# Fitting a nanobody to CinA

How can one binder cover greasy side chains, accommodate the charges beside them and satisfy polar backbone groups? That is the problem posed by this site of helices and strands on the C-terminal domain of CinA type S from Klebsiella pneumoniae.

Target: MTDSELMQLSEKIGRALKARGATVTTAESCTGGWIAKAITDIAGSSAWFERGFVTYSNEAKSQMIGVSEATLRDNGAVSEPVVVEMAIGALRAARADYAISVAASPGRMAAASKSRSARYGSASPA

Starting nanobody: QVQLVESGGGSVQAGGSLRLSCAASGTTLSTYSTGWFRQAPGKEREGVAALITSSGSTYYADSVKGRFTVSLDNAKNTVYLQMNSLKPEDTALYYCAAFYSIRVGDIILVLALYWGQGTQVTVSA

A model of the two together, with the target as the first chain:
């Protein structure tokens, strides 16, 4: 997905969230905050995005957004159980209606972004 | 159109049990991870339990561990929360949620997409 395509998707999501009066949060690991950046690139995004969380270490995931240390230990940081718990924790901490959570190996998110030609919908009701 | 509808709430005395149901229409729940959340008056909404589709593993908040059990009935397209040994502090509006997971190589993205309207649980001393 190109940067232009990502910006167009973010704008579409923002319009949907604004129309619903809803908010979204993010929880990101090893993306450098790339999802939050895509959201905040849209003018007026403070109406639907108040905060996101960027965590790199397992300690940060546990301390900032409450991911269980056992889940991290048993499944590894780049695993569906961890990423679901990241979403649960972010929803509580941000008091948001929707969440996008992501975990990637270091450097993988940048490469995957450049090579992707399609994108699934966000937490918004698209 | 995807809808999640909770049922099974009600009033019960402390020590009692309830089973909450979350029936889905417009989608197949087995393709989602599902979760239960609750919100008491004046409190933040908290995640209570989750069922992770890819592994079958479960998550429980410490406050409910050992007392609550989440499960999925594929034939009925319904996720359940069995709540045993209920306490007054379990009093809350309970919501179910569906999480869509996408895995591409080493990248995992989770979207919290759908919420039910909630079912009230009241536990009296």
């Amino acid at each position: 997905m190109t940067d232009s395509e990502l910006m167009q998707l973010s704008e579409k999501i923002g319009r949907a969230l604004k129309a619903r009066g809803a908010t979204v949060t993010t929880a990101e690991s090893c993306t450098g905050g790339w999802i939050a950046k895509a959201i905040t690139d849209i003018a007026g995004s403070s109406a639907w995005f108040e905060r996101g969380f960027v965590t790199y270490s397992n300690e940060a995931k546990s301390q900032m957004i409450g991911v269980s240390e056992a889940t991290l230990r048993d499944n590894g940081a780049v695993s569906e159980p961890v990423v679901v718990e990241m979403a649960i924790g972010a929803l509580r901490a941000a008091r948001a209606d929707y969440a996008i959570s992501v975990a990637a190996s270091p450097g993988r998110m940048a490469a995957a972004s450049k090579s992707r030609s399609a994108r699934y919908g966000s937490a918004s009701p698209a | 159109q995807v809808q999640l509808v909770e049922s099974g709430g009600g009033s019960v005395q402390a020590g009692g049990s309830l089973r909450l149901s979350c029936a889905a229409s417009g989608t197949t729940l087995s393709t989602y991870s599902t979760g239960w959340f609750r919100q008491a008056p004046g409190k933040e909404r908290e995640g209570v339990a989750a069922l992770i589709t890819s592994s079958g593993s479960t998550y429980y908040a410490d406050s409910v561990k050992g007392r609550f059990t989440v499960s999925l009935d594929n034939a009925k397209n319904t996720v359940y929360l069995q709540m045993n040994s209920l306490k007054p502090e379990d009093t809350a509006l309970y919501y179910c949620a569906a999480f869509y997971s996408i895995r591409v190589g080493d990248i995992i993205l989770v979207l919290a997409l759908y919420w039910g309207q909630g079912t009230q649980v009241t536990v009296s001393a």

Numbering runs sequentially along each chain, without an antibody scheme. All structures and effects on binding are computed estimates, untested by experiment.

## 1. p.Ser55Trp

What happens to binding with p.Ser55Trp?

Result: It is predicted to stay put. CDR2's Ser55 grazes target Pro81, while tryptophan spreads over target Asn75, Ser79, Glu80 and Pro81. Binder Asp106 loses its packing against target Arg108, perhaps offsetting the gain. We keep the starting design.

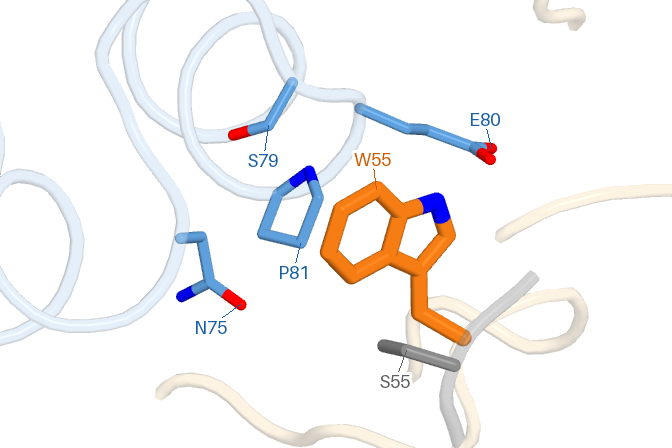
The p.Ser55Trp change, old side chain gray and new orange, with target Asn75, Ser79, Glu80 and Pro81 in blue. Each close-up shows one of several predicted models, with close polar atoms joined by dashes; a bond that most other predictions lack is treated as absent in the text.

## 2. p.Ala50Phe + p.Val110Ile + p.Ala112Tyr

Is binding impaired by these changes?

Result: Yes, severely, the prediction says. CDR2's Phe50 meets target Val84. In CDR3, positions 110 and 112 lose their backbone hydrogen bonds to target Ser101 and Ala99, and the binder shifts. Added bulk may pry the paired backbones apart, though no single change can be blamed.

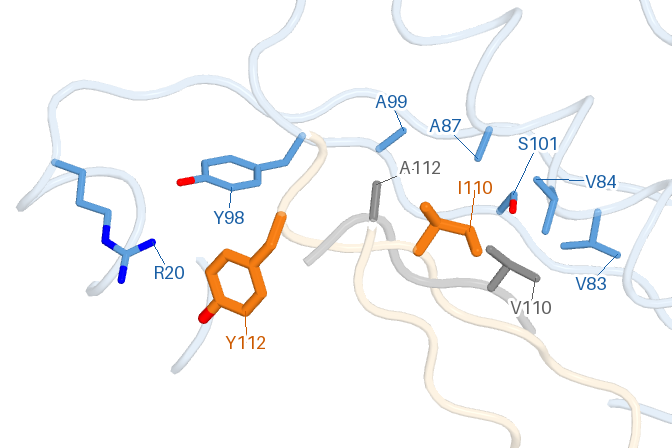
The p.Val110Ile + p.Ala112Tyr changes near target Val84, Tyr98, Ala99 and Ser101.

## 3. p.Tyr59Arg

Claim: p.Tyr59Arg and the starting design are predicted to bind about equally. True or false?

Result: False; the variant is predicted to bind worse. CDR2's Tyr59 lies against target Glu85 and Ile88. Arginine instead forms a salt bridge with target Glu85 and a hydrogen bond with target Thr71, apparently too little to repay the lost packing.

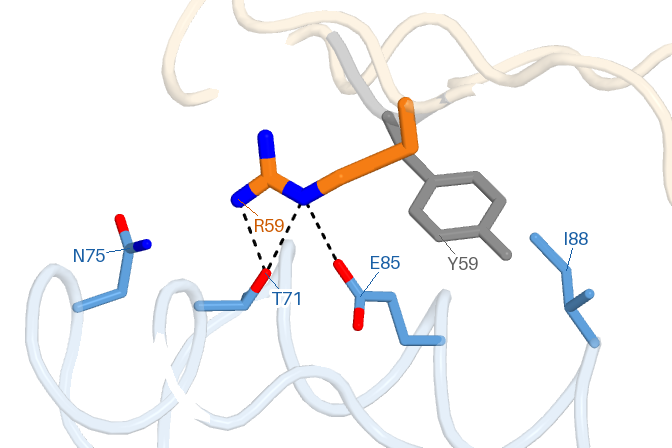
The p.Tyr59Arg change near target Thr71, Glu85 and Ile88.

## 4. p.Ser55Phe

Would p.Ser55Phe make predicted binding weaker or stronger?

Result: Probably neither. The ring rests on target Pro81, which serine only brushes, but covering that proline seems to add little.

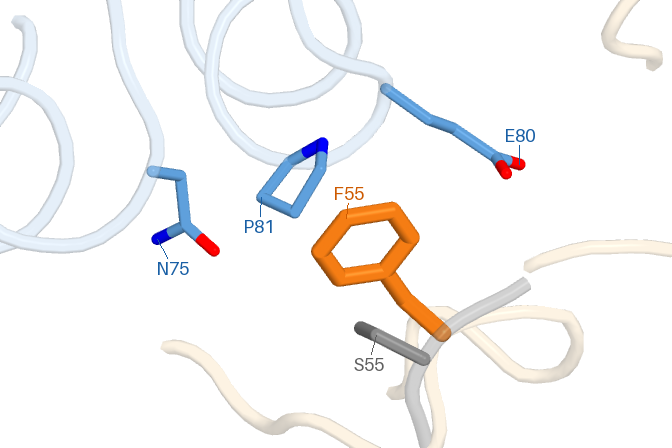
The p.Ser55Phe change near target Asn75, Glu80 and Pro81.

## 5. p.Ile107Leu + p.Leu111Thr + p.Leu113Phe

What happens to binding with these CDR3 changes?

Result: It is expected to fall sharply. Binder Leu107 trades target Met109 and Ala112 for Val102 and Ala104, and binder Phe113 reaches target Ala87 and Leu91. The smaller, polar Thr111 nearly lets go of target Ile100. The whole binder moves, obscuring each change's share.

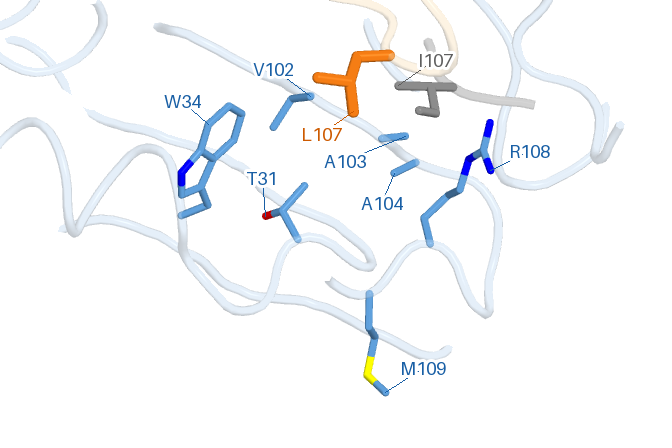
The p.Ile107Leu change near target Trp34, Val102, Ala104 and Met109.

## 6. p.Tyr59Phe + p.Ile102Val + p.Ala112Gly

Does this trimming impair binding?

Result: Yes, greatly, as modeled. The binder repositions, and its Phe59 meets target Pro81 instead of Glu85 and Ile88. CDR3's Val102 loses target Tyr120, while its Gly112 keeps only the backbone bond to target Ala99. The combined loss of packing is a plausible cause.

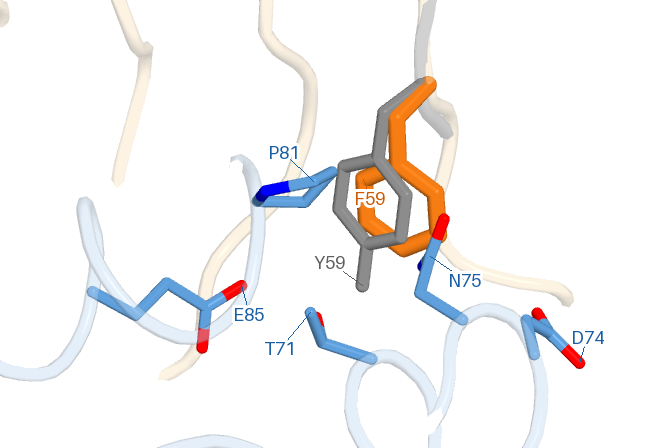
The p.Tyr59Phe change near target Pro81 and Glu85, with the old binder laid onto the new pose.

## 7. p.Ser57Leu + p.Tyr100Asn + p.Leu111Phe

Claim: this variant is expected to bind about as well as the starting design. True or false?

Result: False; predicted binding is worse. CDR2's Leu57 settles against target Pro81, and binder Phe111 retains target Ile100. However, CDR3's Asn100 gives up tyrosine's contact with target Tyr120, and framework Trp115 slips from target Leu91 to Tyr98. Either loss could matter.

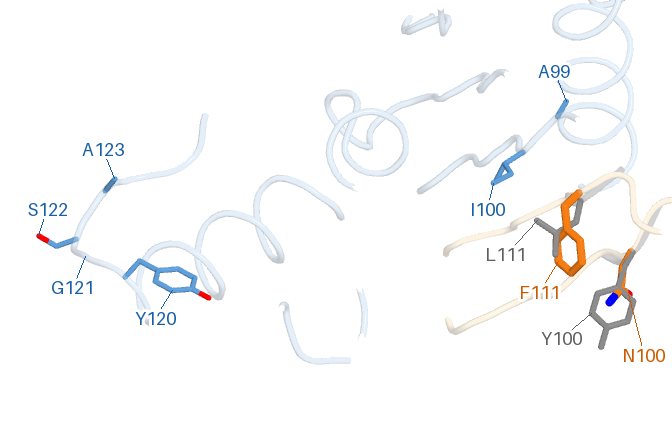
The p.Tyr100Asn + p.Leu111Phe changes near target Ile100 and Tyr120.

## 8. p.Ile108Met

Would p.Ile108Met make modeled binding weaker or stronger?

Result: Neither; it is predicted to be roughly equal. In CDR3, methionine preserves the backbone bond to target Ala103 and contact with target Ser79, Glu80 and Val83. It leaves target Val78, whose backbone now bonds to binder Arg103. The exchange looks even, and isoleucine stays.

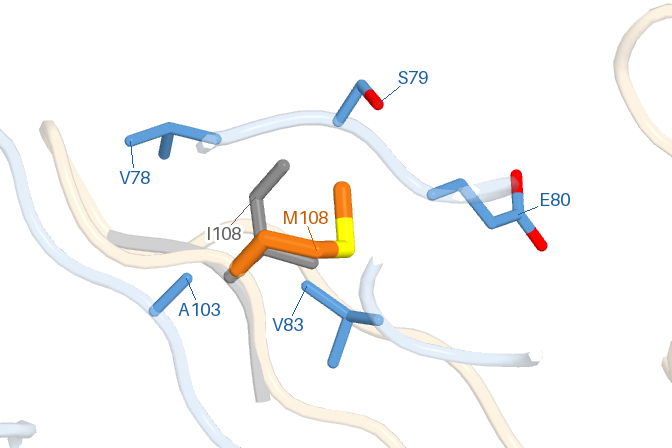
The p.Ile108Met change near target Val78, Val83 and Ala103.

## 9. p.Ser33Tyr

What does p.Ser33Tyr do to binding?

Result: It is predicted to drop steeply. Either CDR1 residue hydrogen-bonds to target Glu80, but tyrosine also presses against it and target Val84. The ring seems to displace the binder: its Ser54 loses target Glu80, and its Tyr59 leaves target Glu85 and Ile88.

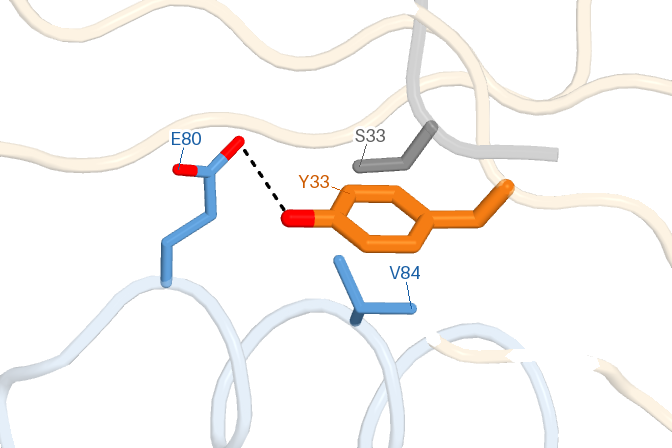
The p.Ser33Tyr change near target Glu80 and Val84.

## 10. p.Ala112Ile

Is binding impaired by p.Ala112Ile?

Result: Not at all; it is predicted to improve. Isoleucine reaches target Leu91 while keeping the backbone bond to target Ala99, which the variant carrying tyrosine here loses. Extra nonpolar contact with the pairing intact probably explains the gain. Framework Glu46 also gains a salt bridge to target Arg92, and binder Leu109 meets target Ile100. This becomes the best design so far.

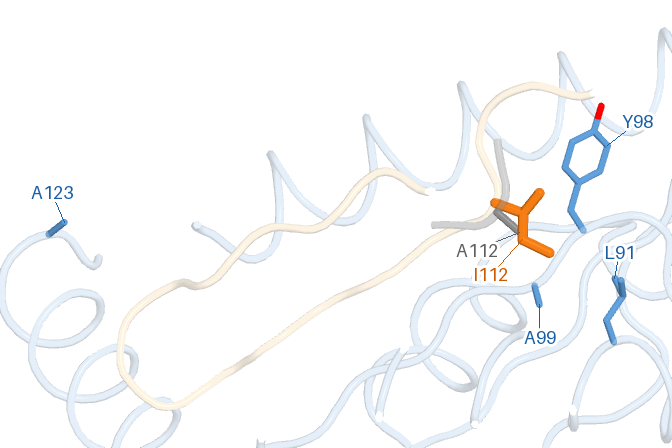
The p.Ala112Ile change near target Leu91, Tyr98 and Ala99.

## 11. p.Ser55Trp

Claim: adding p.Ser55Trp to this new design leaves binding about equal. True or false?

Result: True, by prediction. Tryptophan again covers target Asn75, Ser79, Glu80 and Pro81, and the contacts do not explain why that brings no benefit. Serine remains.

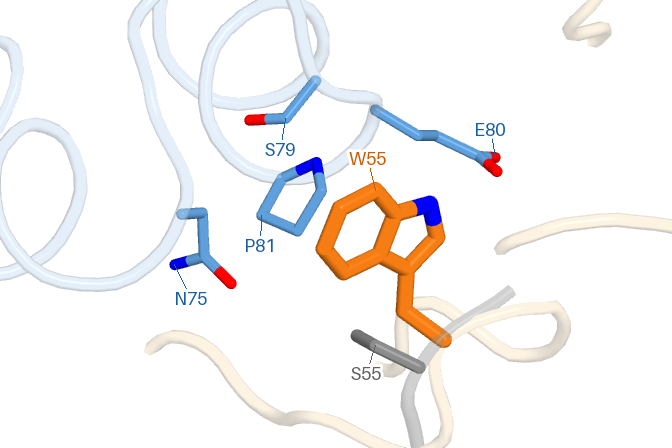
The p.Ser55Trp change near target Asn75, Ser79, Glu80 and Pro81.

## 12. p.Tyr59Glu + p.Ser101Thr + p.Ile107Val

Would this variant's predicted binding be weaker than that of the best design so far, or stronger?

Result: Far weaker, as modeled. CDR3's Thr101 keeps serine's hydrogen bond to target Glu80, but the shorter Val107 loses target Arg108. In the altered pose, binder Glu59 gives up tyrosine's packing and sits near target Glu80, while framework Arg45 approaches target Arg92. Repulsion between like charges may compound the lost contact.

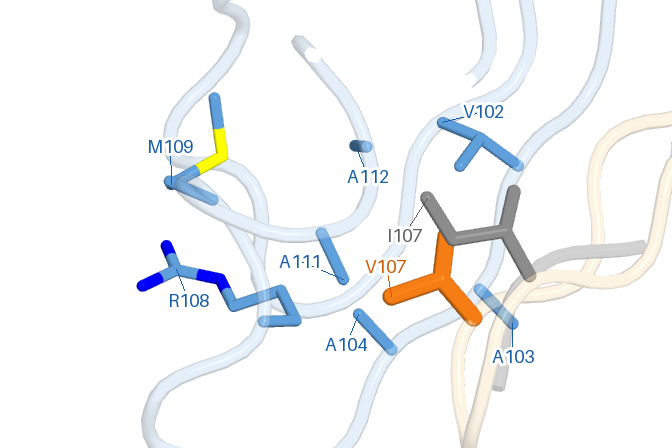
The p.Ile107Val change near target Val102, Ala104 and Arg108.

## 13. p.Arg103Phe + p.Val110Tyr + p.Leu111Phe

What happens to binding with these aromatic rings in CDR3?

Result: It is predicted to plummet. Beforehand, binder Arg103 skims target Val78, binder Val110 nestles against target Val83 and Val84, and binder Leu111 touches target Ile100. The variant cannot be placed reliably, so crowding at position 110 is only a guess.

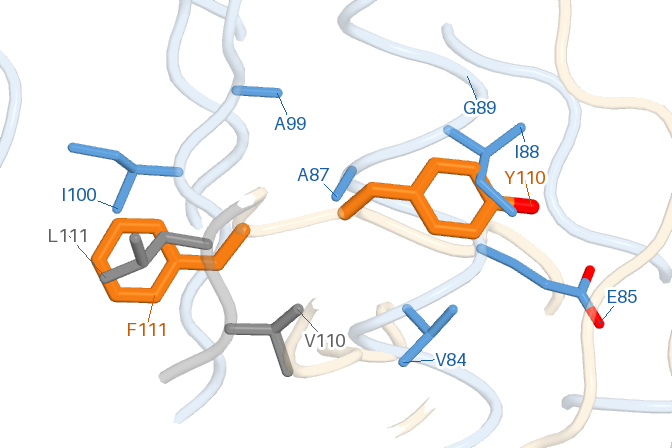
The p.Val110Tyr + p.Leu111Phe changes near target Val84, Ala87 and Ile100, with the variant laid onto the earlier design's pose.

## 14. p.Leu109Ser

Does p.Leu109Ser impair binding?

Result: Yes, a large loss is expected. CDR3's Leu109 leans on target Ile100, whereas serine hardly reaches the target. The binder shifts, and its Phe37 leaves target Leu91. Leucine's nonpolar bulk probably helps seat the loop.

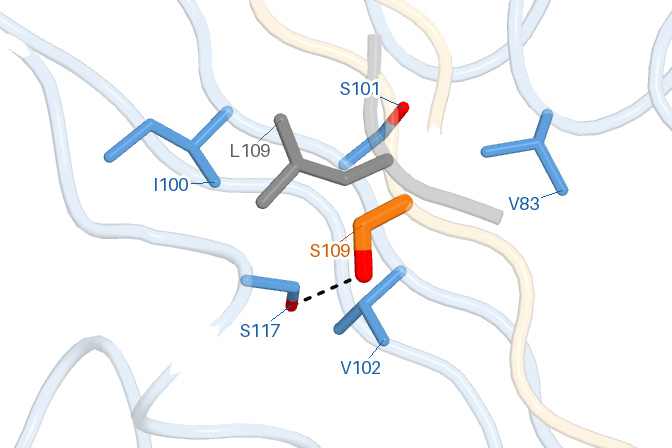
The p.Leu109Ser change near target Val83, Ile100 and Val102.

## 15. p.Phe99Met

Claim: p.Phe99Met and the best design so far are expected to bind about equally. True or false?

Result: False; the variant is predicted to bind better. CDR3's Phe99 contacts target Val84 and Ile88, and methionine keeps only Val84. Yet binder Ile112 now fits against target Ala87 and Ala99, suggesting that a flexible chain lets its neighbors settle. We carry it forward.

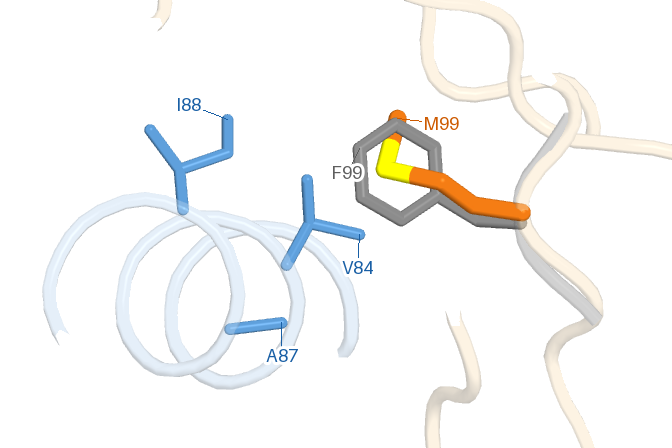
The p.Phe99Met change near target Val84, Ala87 and Ile88.

## 16. p.Ser55Trp

With that methionine in place, would p.Ser55Trp weaken predicted binding or strengthen it?

Result: Probably neither. Serine has no lasting contact here, while tryptophan hydrogen-bonds to target Asn75 and touches target Ser79 and Pro81. This patch may simply contribute little, and the variant is set aside.

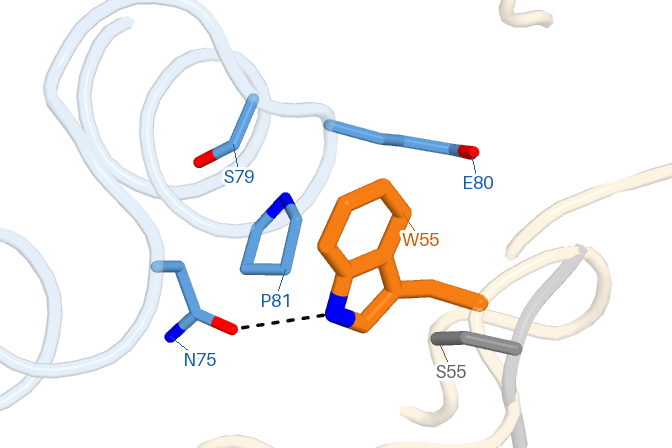
The p.Ser55Trp change near target Asn75, Ser79 and Pro81.

## 17. p.Ser55Trp + p.Val104Asp + p.Ile107Leu

What happens to binding when these changes come together?

Result: It is expected to go up. Where CDR3's Val104 has no stable partner, aspartate forms a salt bridge with target Arg108 and a hydrogen bond to the backbone of target Met1. Binder Leu107 replaces glancing contacts with a fit against target Trp34, Val102, Ala104 and Arg108, and binder Trp55 again bonds to target Asn75. Since tryptophan alone makes little difference, the CDR3 changes probably matter, though their shares cannot be separated. All three are kept.

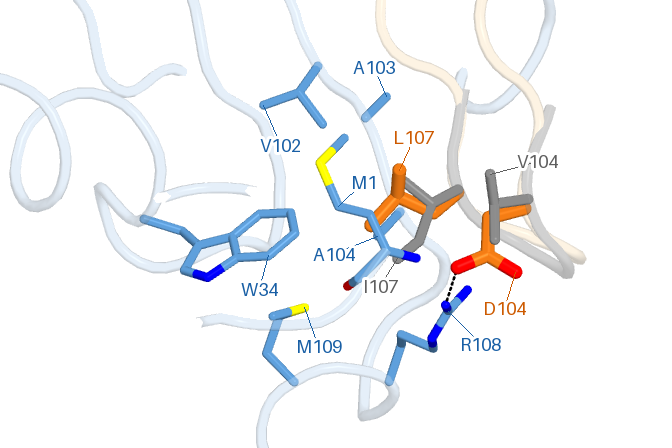
The p.Val104Asp + p.Ile107Leu changes near target Met1, Trp34, Val102 and Arg108.

## 18. p.Ser57Gly

Is binding impaired by p.Ser57Gly?

Result: No, it is predicted to be preserved. Glycine drops serine's faint contact with target Pro81, and binder Trp55 loses target Asn75 and Ser79, again suggesting that these contacts are dispensable. We retain serine.

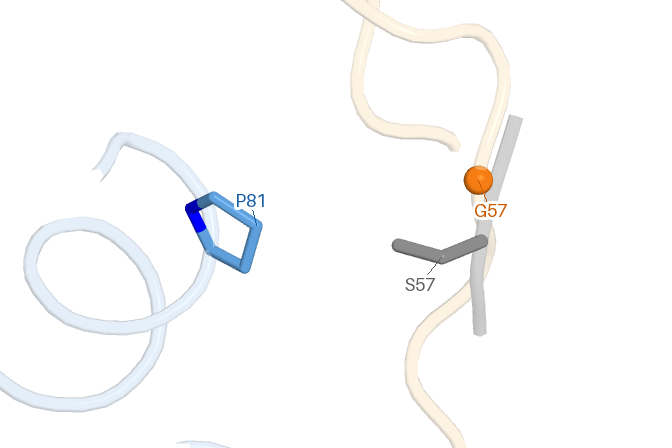
The p.Ser57Gly change near target Pro81.

## What does this target want?

The best design overall carries p.Ser55Trp + p.Phe99Met + p.Val104Asp + p.Ile107Leu + p.Ala112Ile and is predicted to bind far better than the start.

Final nanobody: QVQLVESGGGSVQAGGSLRLSCAASGTTLSTYSTGWFRQAPGKEREGVAALITSWGSTYYADSVKGRFTVSLDNAKNTVYLQMNSLKPEDTALYYCAAMYSIRDGDLILVLILYWGQGTQVTVSA

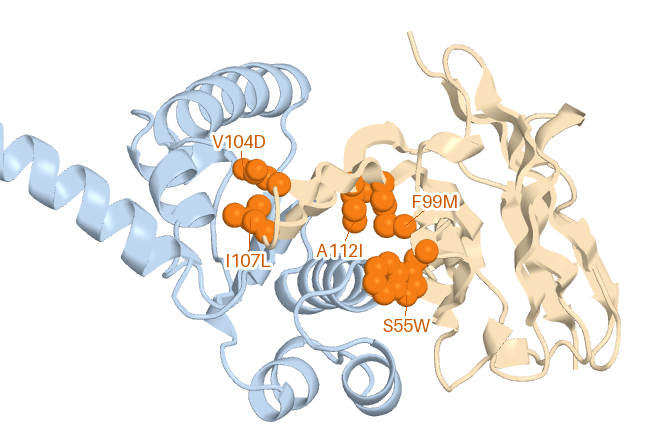
The final complex, target pale blue and binder pale orange, with side chains that differ from the start as orange spheres.

The predictions favor a CDR3 that pairs like a strand, with binder positions 108, 110 and 112 bonded to the backbone of target Ala103, Ser101 and Ala99. Medium-sized nonpolar side chains suit this region of the binder: isoleucine or methionine at 108, leucine at 109 and 111, valine at 110, isoleucine at 112 and methionine at 99. Binder Asp104 and Leu107, introduced together with Trp55, complement the charge and nonpolar surface around target Arg108.

Along the target's helix, the models favor keeping binder Tyr59 and Phe37 against target Ile88, small hydroxyl-bearing residues around target Glu80, and framework glutamates facing target Arg92 and Arg95. Aromatic rings at binder position 55 add little alone. The predictions discourage bulk at binder position 33, charge at 59, a small polar residue at 109, and combinations that unzip the paired backbones.